# Design review: a minibinder for a Parabacteroides sensory transduction regulator

Target, the regulator or possibly one domain of it: MCYIMKTIQLTINEALQNAGFRFVHDQESEVFYFTMQEGNVEYTMMLGYDEEQSLIRCFSRIPVNVPEHKVIDILTAINIFNSKELFGTMFLNEERNTLFVRTYANVDDGAINEAVIWGLIQPCMQMMKNYYVPIMKIIYSEMIISN

Starting binder, 89 residues: MSEEELRELLEEDQEEVRELFEEFKRLVRKHKDSSESQRRAIRLMREDKEDYYERFENAKNPAERHMYAANYKLMLKWFIEFLEEFEEQ

The two are predicted to dock like this:
Amino acid sequence: MCYIMKTIQLTINEALQNAGFRFVHDQESEVFYFTMQEGNVEYTMMLGYDEEQSLIRCFSRIPVNVPEHKVIDILTAINIFNSKELFGTMFLNEERNTLFVRTYANVDDGAINEAVIWGLIQPCMQMMKNYYVPIMKIIYSEMIISN
Amino acid sequence: MSEEELRELLEEDQEEVRELFEEFKRLVRKHKDSSESQRRAIRLMREDKEDYYERFENAKNPAERHMYAANYKLMLKWFIEFLEEFEEQ
Repeated sequence: MCYIMKTIQLTINEALQNAGFRFVHDQESEVFYFTMQEGNVEYTMMLGYDEEQSLIRCFSRIPVNVPEHKVIDILTAINIFNSKELFGTMFLNEERNTLFVRTYANVDDGAINEAVIWGLIQPCMQMMKNYYVPIMKIIYSEMIISN
Repeated sequence: MSEEELRELLEEDQEEVRELFEEFKRLVRKHKDSSESQRRAIRLMREDKEDYYERFENAKNPAERHMYAANYKLMLKWFIEFLEEFEEQ
């Protein structure tokens, strides 16, 4: 039983180190911060863990500021994108100044391993790759038409 | 990552941020006579870039600063590609 409590934190740390990633671990907030390269673009990645609740979450952040008159268009697009995705969810924060992609897993049985970590990261990266450009085009490409 | 490694990473961030901003400025100047819709898009891009630069500049700790640097660079790289498409039209 004691070795089952071996930690989400240690598993993330080992996975990132084994992959050669440069990362920051903030123990107070219980988050690992790193970036991942995809083509010529570098995406932010955050792995948050909660040992007490046996949860792990992966976030990637899209830097946006959605103008008020584009909010419906962005939310409509997000809904369509989410309907196509099995493993991740995209959402706009309340302030409309950050868009997230999130995956998560519950690991109550102590079944945490490196494969679980990559299973959270890969769908986040795929959604960023698929949807970042469409989102940015909605915001910046049709400004005059929408006004 | 050690404190030294993080410091080096932030120095790399600062240099990349500066380089991308200079390229963004060059492209904006190149398109100063663009269409009204392009000028409105450029105005919005500058406002949003400034907002994200402020988040980077005002970050409360080194990890947050690194994450905002990455956000700023991602935004600028897209802006640069988008502005380059103005030339293809």

The site spanned a target strand surface around Tyr33 and Thr44, a loop carrying Pro63 to Asn65, and a helix running through Tyr132, Met136, Lys137 and Tyr140. The binder's second and third helices covered most of it, while its N-terminus lay against target Arg22 to Val24.

All structures and outcomes here were computed, and none was tested by experiment. Each trial made replacements in the best binder so far, called the template, and was compared with it.

## Trial 1

The replacements were p.Leu9Ala, p.Ala63Tyr and p.Phe82Asp. Leu9 had grazed target Arg22, Ala63 had rested on target Val24 and Tyr33, and Phe82 on target Tyr140 and Ser141. The variant ranked far lower, with no reliable pose. Crowding at position 63 or placing a charge against an aromatic ring could have been responsible.

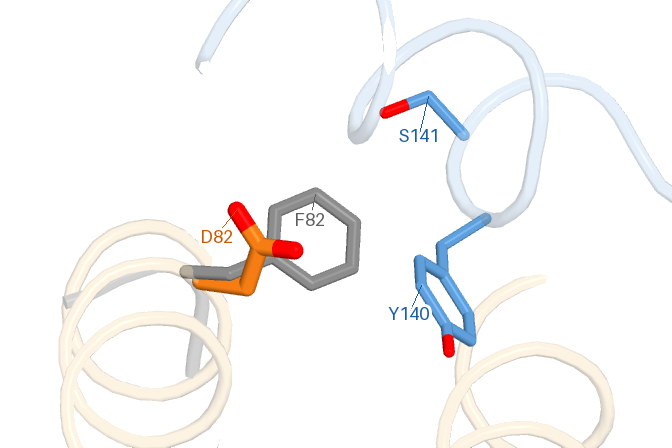
p.Phe82Asp beside target Tyr140 and Ser141, overlaid on the template's pose, with the old side chain gray, the new one orange and target residues blue. Throughout, dashed lines are the polar contacts of just the one model drawn; the discussion ignores those that don't recur across predictions.

## Trial 2

This trial combined p.Lys73Asn, p.Met75Gln and p.Phe82Asn. Lys73 had formed a salt bridge with target Glu42, Met75 had covered target Pro63, and Phe82 had leaned on target Tyr140. The predicted loss was large. Gln75 hydrogen-bonded to target Tyr140, but Asn73 found no steady partner and Asn82 shifted to target Tyr132 and Val133. Losing both a charge pair and aromatic packing probably outweighed the new bond.

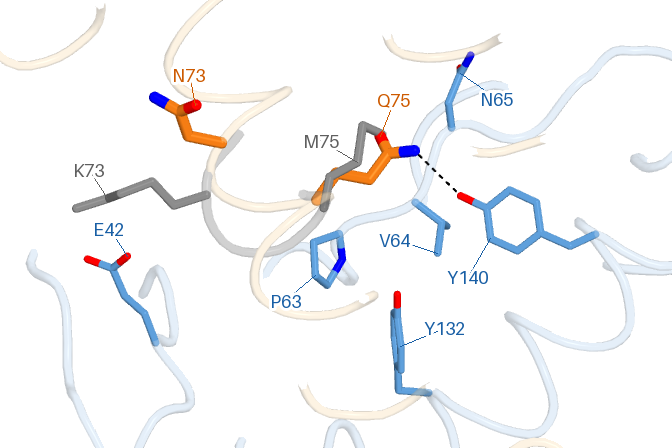
p.Met75Gln and p.Lys73Asn with target Glu42, Pro63, Val64 and Tyr140.

## Trial 3

Next came p.Ala41Trp, p.Trp78Phe and p.Phe82His. Ala41 had brushed target Tyr140, while Trp78 had spanned the target helix from Tyr132 to Tyr140, beside binder Phe82. Predicted affinity was lower. Phe78 still lay on that helix but missed Tyr140, and Trp41 and His82 made only glancing contact. Weaker packing by the more polar histidine was one possible cause.

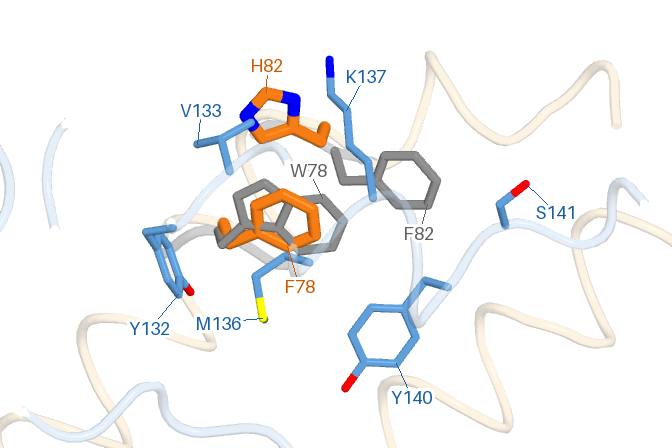
p.Trp78Phe and p.Phe82His along target Tyr132, Met136, Lys137 and Tyr140.

## Trial 4

Here p.Asp51Gln accompanied p.Leu74Trp. Asp51 had hydrogen-bonded to target Asn65, and Leu74 had nestled among target Val41, Tyr43, Pro63 and Tyr132. This pair ranked lower. Gln51 kept its bond, and Trp74 additionally reached target Met128 but lost the backbone hydrogen bond to target Tyr132. The bulky ring may have displaced the binder's helix.

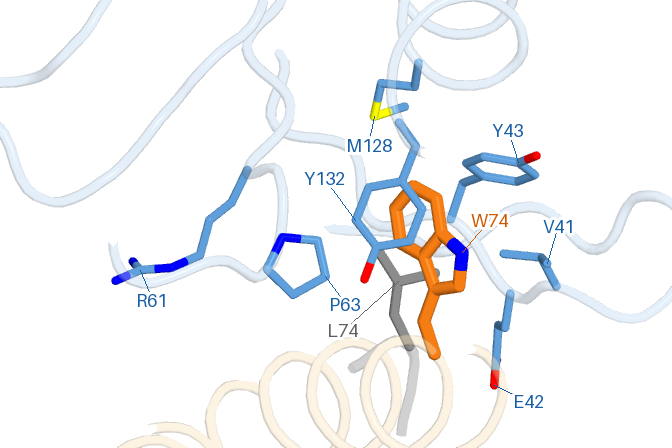
p.Leu74Trp among target Val41, Tyr43, Pro63, Met128 and Tyr132.

## Trial 5

The template received p.Leu9Phe, p.Asp51Asn and p.Met67Thr. Leu9 had skimmed target Arg22, Asp51 had bonded to target Asn65, and Met67 had stretched across target Tyr33 and Thr44. A large predicted loss followed. Phe9 packed against target Arg22 and Val24, but Asn51 lost the hydrogen bond and Thr67 reached only Tyr33. Threonine was probably too short, and its branching also suits helices poorly.

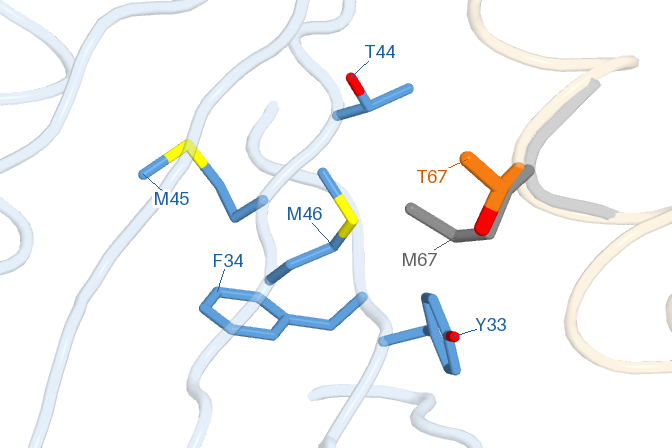
p.Met67Thr facing target Tyr33 and Thr44.

## Trial 6

This variant carried p.Asp51His, p.His66Thr and p.Trp78Met. The original residues had met target Asn65, Thr35 and the Tyr132 helix, respectively. It ranked far below the template. His51 had no lasting contact, Thr66 moved to target Val24, and Met78 touched only target Pro63 and Tyr132. A flexible chain seemed a poor substitute for a broad ring.

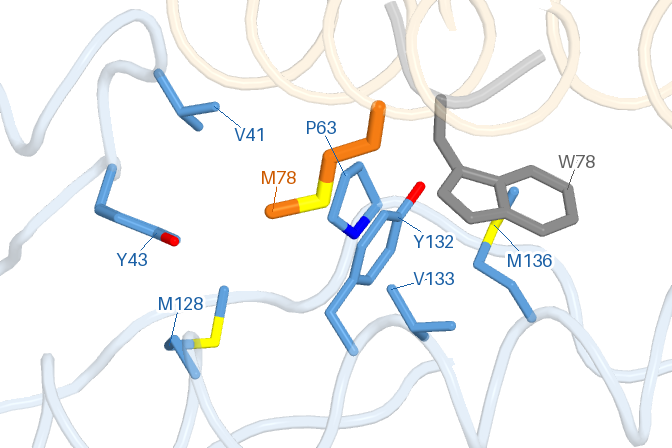
p.Trp78Met near target Pro63, Tyr132 and Met136.

## Trial 7

The replacements were p.Leu6Ile, p.Glu36Leu and p.Trp78Leu. Leu6 had touched target Val24, Glu36 had no steady partner, and Trp78 had covered the target helix. The result was a predicted loss. Neither Ile6 nor Leu36 engaged the target. Leu78 met target Pro63, Tyr132 and Met136 but missed Lys137 and Tyr140, again suggesting that hydrophobicity alone was insufficient.

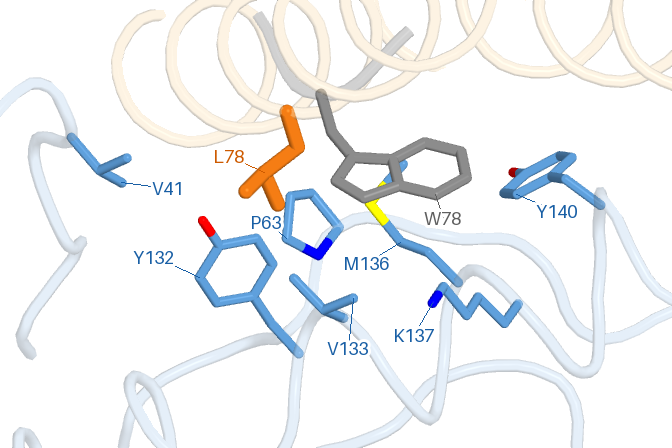
p.Trp78Leu with target Pro63, Tyr132, Met136 and Tyr140.

## Trial 8

This trial joined p.Asp48Gln, p.Met67Gln and p.Trp78Phe. Asp48 had hydrogen-bonded to target Asn65 and Tyr140, Met67 had lain on target Tyr33 and Thr44, and Trp78 on the target helix. Predicted affinity was higher, and all three replacements entered the template.

Gln67 preserved methionine's packing and added hydrogen bonds to the backbone of target Phe34 and Met45. Gln48 bonded to the target's Asn65 backbone and packed on its Tyr140, while Phe78 kept tryptophan's partners. Binder Asp51 also gained a salt bridge with target Arg96. Glutamine's reach and amide plausibly suited the available backbone groups, although no replacement was tested alone.

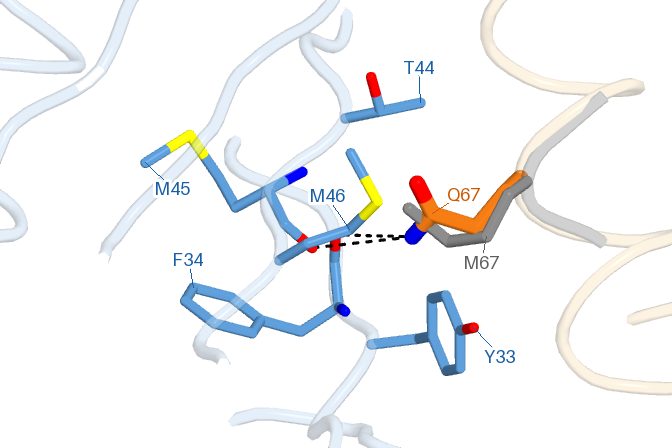
p.Met67Gln beside target Tyr33, Phe34, Thr44 and Met45.

## Trial 9

The new template received p.Met1Ala, p.Tyr52Leu and p.Arg55Glu. Met1 had packed on target Arg22 and Phe23. Tyr52 had covered target Pro63 and Val64 and hydrogen-bonded to that loop. Arg55 had bonded to target Asn65, close to the like charges of target Arg61 and Arg96.

The combination ranked lower. Glu55 formed a salt bridge with target Arg61, but Leu52 touched only Pro63, Ala1 kept only a backbone bond, and binder Asp51 lost its bonds to Asn65 and Arg96. Those sacrifices apparently exceeded any benefit from reversing the charge.

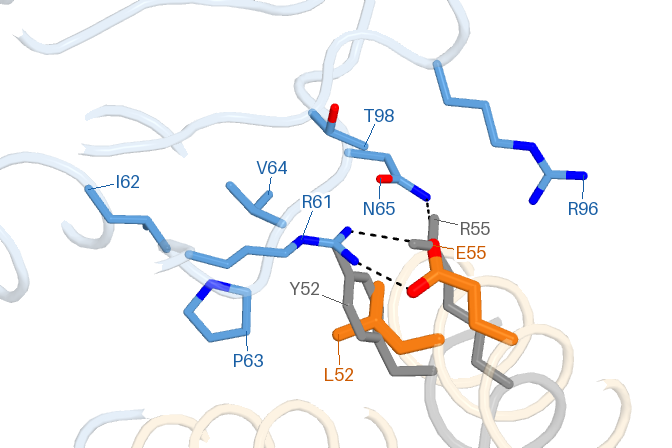
p.Tyr52Leu and p.Arg55Glu near target Arg61, Pro63, Asn65 and Arg96.

## Trial 10

Here the replacements were p.Arg55Ser, p.Gln67Val and p.Lys77Asn. Arg55 had bonded to target Asn65, Gln67 to the target's Phe34 and Met45 backbone, and Lys77 to its Asn40 backbone. The predicted loss was large, and no dependable pose emerged. All three side chains became shorter and valine's cannot hydrogen-bond, so several polar anchors may have disappeared together.

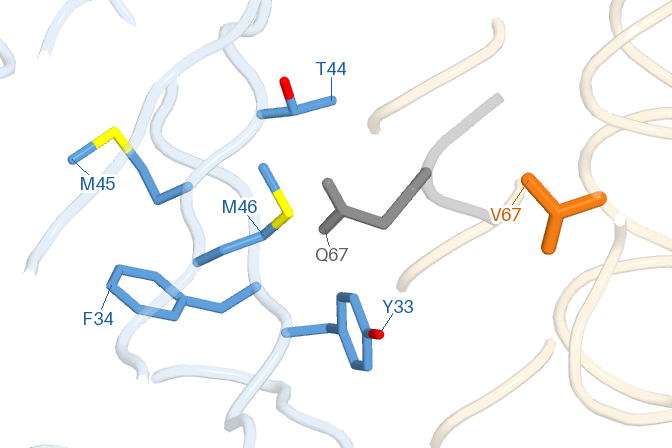
p.Gln67Val overlaid on the template's pose, beside target Tyr33, Phe34, Thr44 and Met45.

## Trial 11

This trial paired p.Met75Asn with p.Phe86Val. Met75 had packed on target Pro63, whereas Phe86 had no consistent target contact. The variant ranked higher and became the template.

Asn75 stayed against target Pro63 and hydrogen-bonded to its backbone and to target Tyr132. Val86 packed on target Met143, and binder Ser37 and Gln38 gained bonds to the backbone of target Glu142 and Met143. Binder Tyr52 lost its bond to target Val64. A well-placed short amide, a closer fit around Met143, or both could explain the predicted gain.

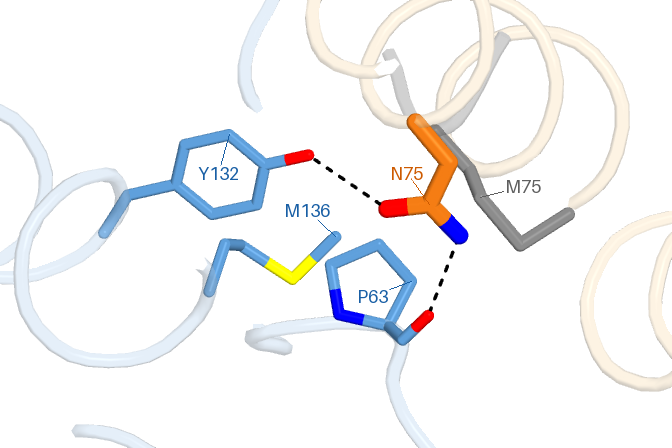
p.Met75Asn with target Pro63, Tyr132 and Met136.

## Trial 12

Next were p.Met1Tyr, p.Leu6Ile and p.Phe79Val. Met1 had packed on target Arg22 and Phe23, with a backbone bond to the latter. Leu6 had grazed target Val24, and Phe79 had rested on target Met136 and Tyr140. Predicted affinity was much lower. The pose shifted, Tyr1 lost the backbone bond, Ile6 had no steady contact, and Val79 traded target Met136 for Met143. The smaller valine may have unsettled the fit, since the bonds from binder Ser37 and Gln38 also vanished.

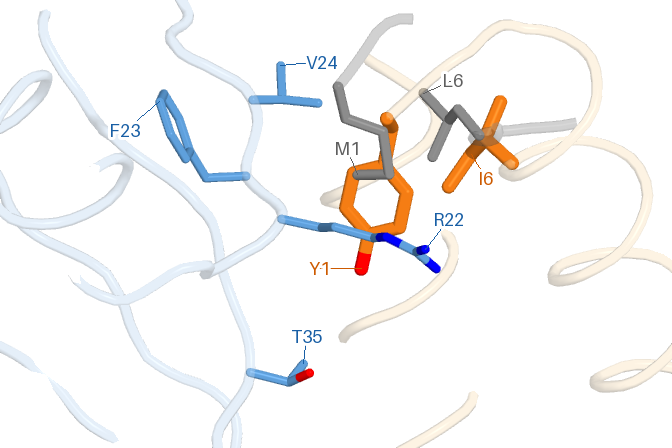
p.Met1Tyr and p.Leu6Ile near target Arg22, Phe23 and Val24.

## Trial 13

This variant combined p.Asp51Gln and p.Leu74Ala. Asp51 had engaged target Asn65 and Arg96, and Leu74 had filled the space between target Val41, Tyr43, Pro63 and Tyr132. It ranked far lower. Gln51 kept the hydrogen bond but not the salt bridge, and Ala74 touched only Pro63. Together with trial 4, this suggested a leucine-sized pocket, though both trials also carried Gln51.

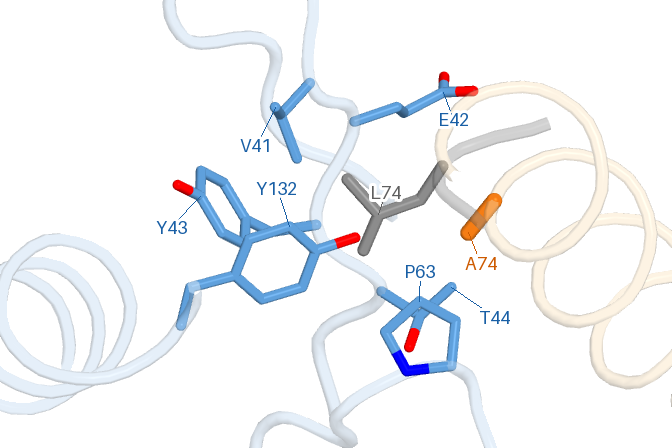
p.Leu74Ala among target Val41, Tyr43, Pro63 and Tyr132.

## Trial 14

The template received p.Tyr52Ala and p.Phe82Glu. Tyr52 had lain against target Arg61 and Pro63, and Phe82 against target Lys137, Tyr140, Met143 and Ile144. A large predicted loss resulted. Ala52 had no stable contact, and Glu82 made only a salt bridge to Lys137. An exposed charge pair probably could not repay the removal of two packed rings.

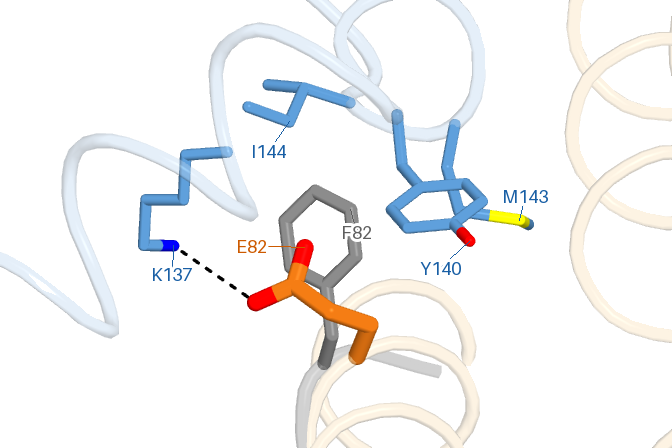
p.Phe82Glu with target Lys137, Tyr140, Met143 and Ile144.

## Trial 15

The replacements were p.Leu44Gln, p.Lys73Arg and p.Leu74Glu. Leu44 had packed on target Pro67 and Tyr140, Lys73 had paired with target Glu42, and Leu74 had occupied its hydrophobic pocket. Predicted affinity fell sharply. Arg73 preserved the salt bridge, and Gln44 exchanged target Pro67 for a hydrogen bond to target His69. Glu74 bonded to the target's Glu42 backbone but lost Tyr43 and Tyr132. Placing an acid on nonpolar surface, close to another acid, was probably costly.

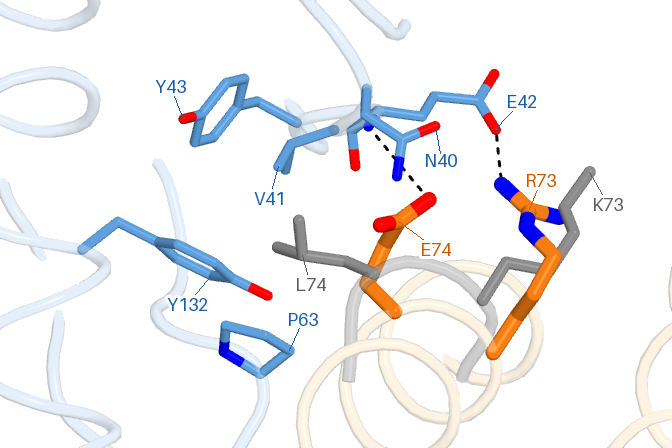
p.Leu74Glu and p.Lys73Arg near target Val41, Glu42, Tyr43 and Tyr132.

## Trial 16

Here p.Gln48Glu came with p.Arg55Trp. Gln48 had touched target Val64 and bonded to the target's Asn65 backbone, while Arg55 had bonded to Asn65 and packed on target Arg96. The pair ranked much lower. Glu48 bonded to target Tyr140 instead, and Trp55 found no steady partner. Glutamate cannot donate a hydrogen bond as glutamine does, which may have helped loosen the hold on this loop.

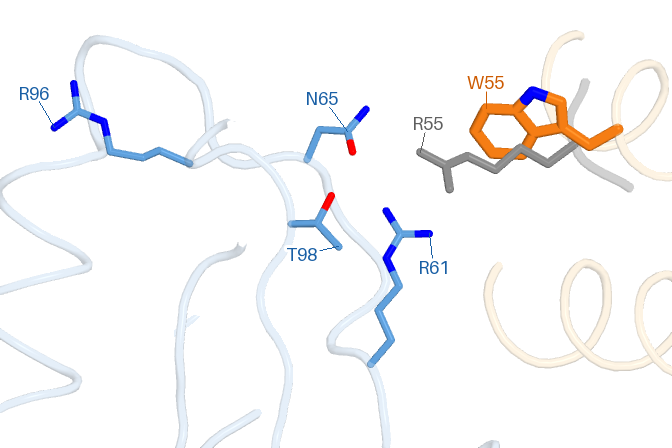
p.Arg55Trp near target Arg61, Asn65 and Arg96.

## Trial 17

This trial introduced p.Ile42Leu, p.Tyr52Met and p.Glu85Met. Ile42 had touched target Met143, Tyr52 had covered target Arg61 and Pro63, and Glu85 had paired with target Lys137. The predicted loss was large. Leu42 kept its contact, but Met52 reached only Pro63 and Met85 merely brushed target Ile144. Reduced loop coverage and the missing salt bridge were both plausible causes.

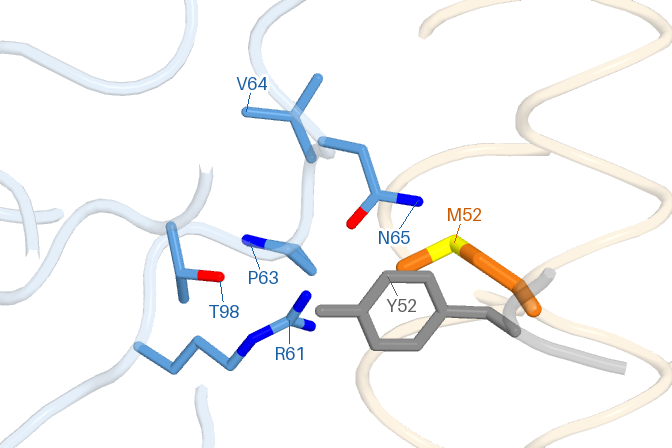
p.Tyr52Met beside target Arg61 and Pro63.

## The best design and what the target favored

The best design came from trial 11 and carried p.Asp48Gln, p.Met67Gln, p.Met75Asn, p.Trp78Phe and p.Phe86Val. It ranked higher than the start, and its interface was predicted with confidence.

Final binder: MSEEELRELLEEDQEEVRELFEEFKRLVRKHKDSSESQRRAIRLMREQKEDYYERFENAKNPAERHQYAANYKLNLKFFIEFLEEVEEQ

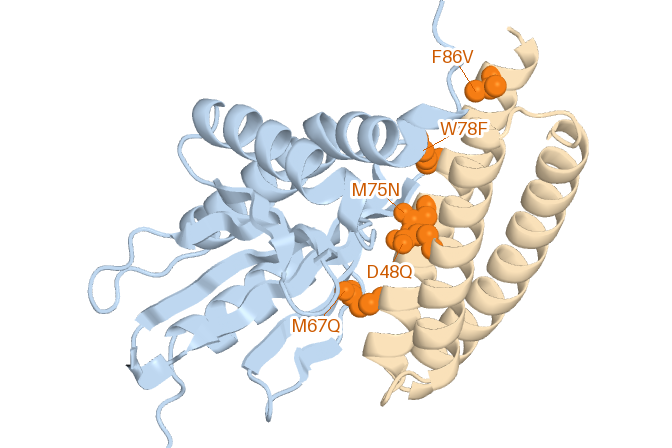
The final complex, with the target pale blue, the binder pale orange and side chains that differ from the start shown as orange spheres.

Because replacements always came in groups, preferences at single positions remained inferences. The predictions favored a hydrophobic center on the binder's third helix: leucine at 74 in the target pocket bounded by Val41, Tyr43, Pro63 and Tyr132, and phenylalanines at 78, 79 and 82 along the target helix. Tyrosine at 52 covered target Arg61 and Pro63, and valine at 86 met target Met143.

Around that center, the predictions favored amides able to reach the target's backbone: glutamine at 48 and 67, and asparagine at 75. They also favored keeping binder Asp51, Lys73 and Glu85 opposite target Arg96, Glu42 and Lys137, and keeping Arg55 on target Asn65 despite its positive neighbors.

The changes to avoid, on these predictions, were polar or charged residues at 82, a much larger, smaller or acidic residue at 74, short branched residues at 67, and ring removal at 52, 78 or 79. New salt bridges did not rescue variants that gave up aromatic packing.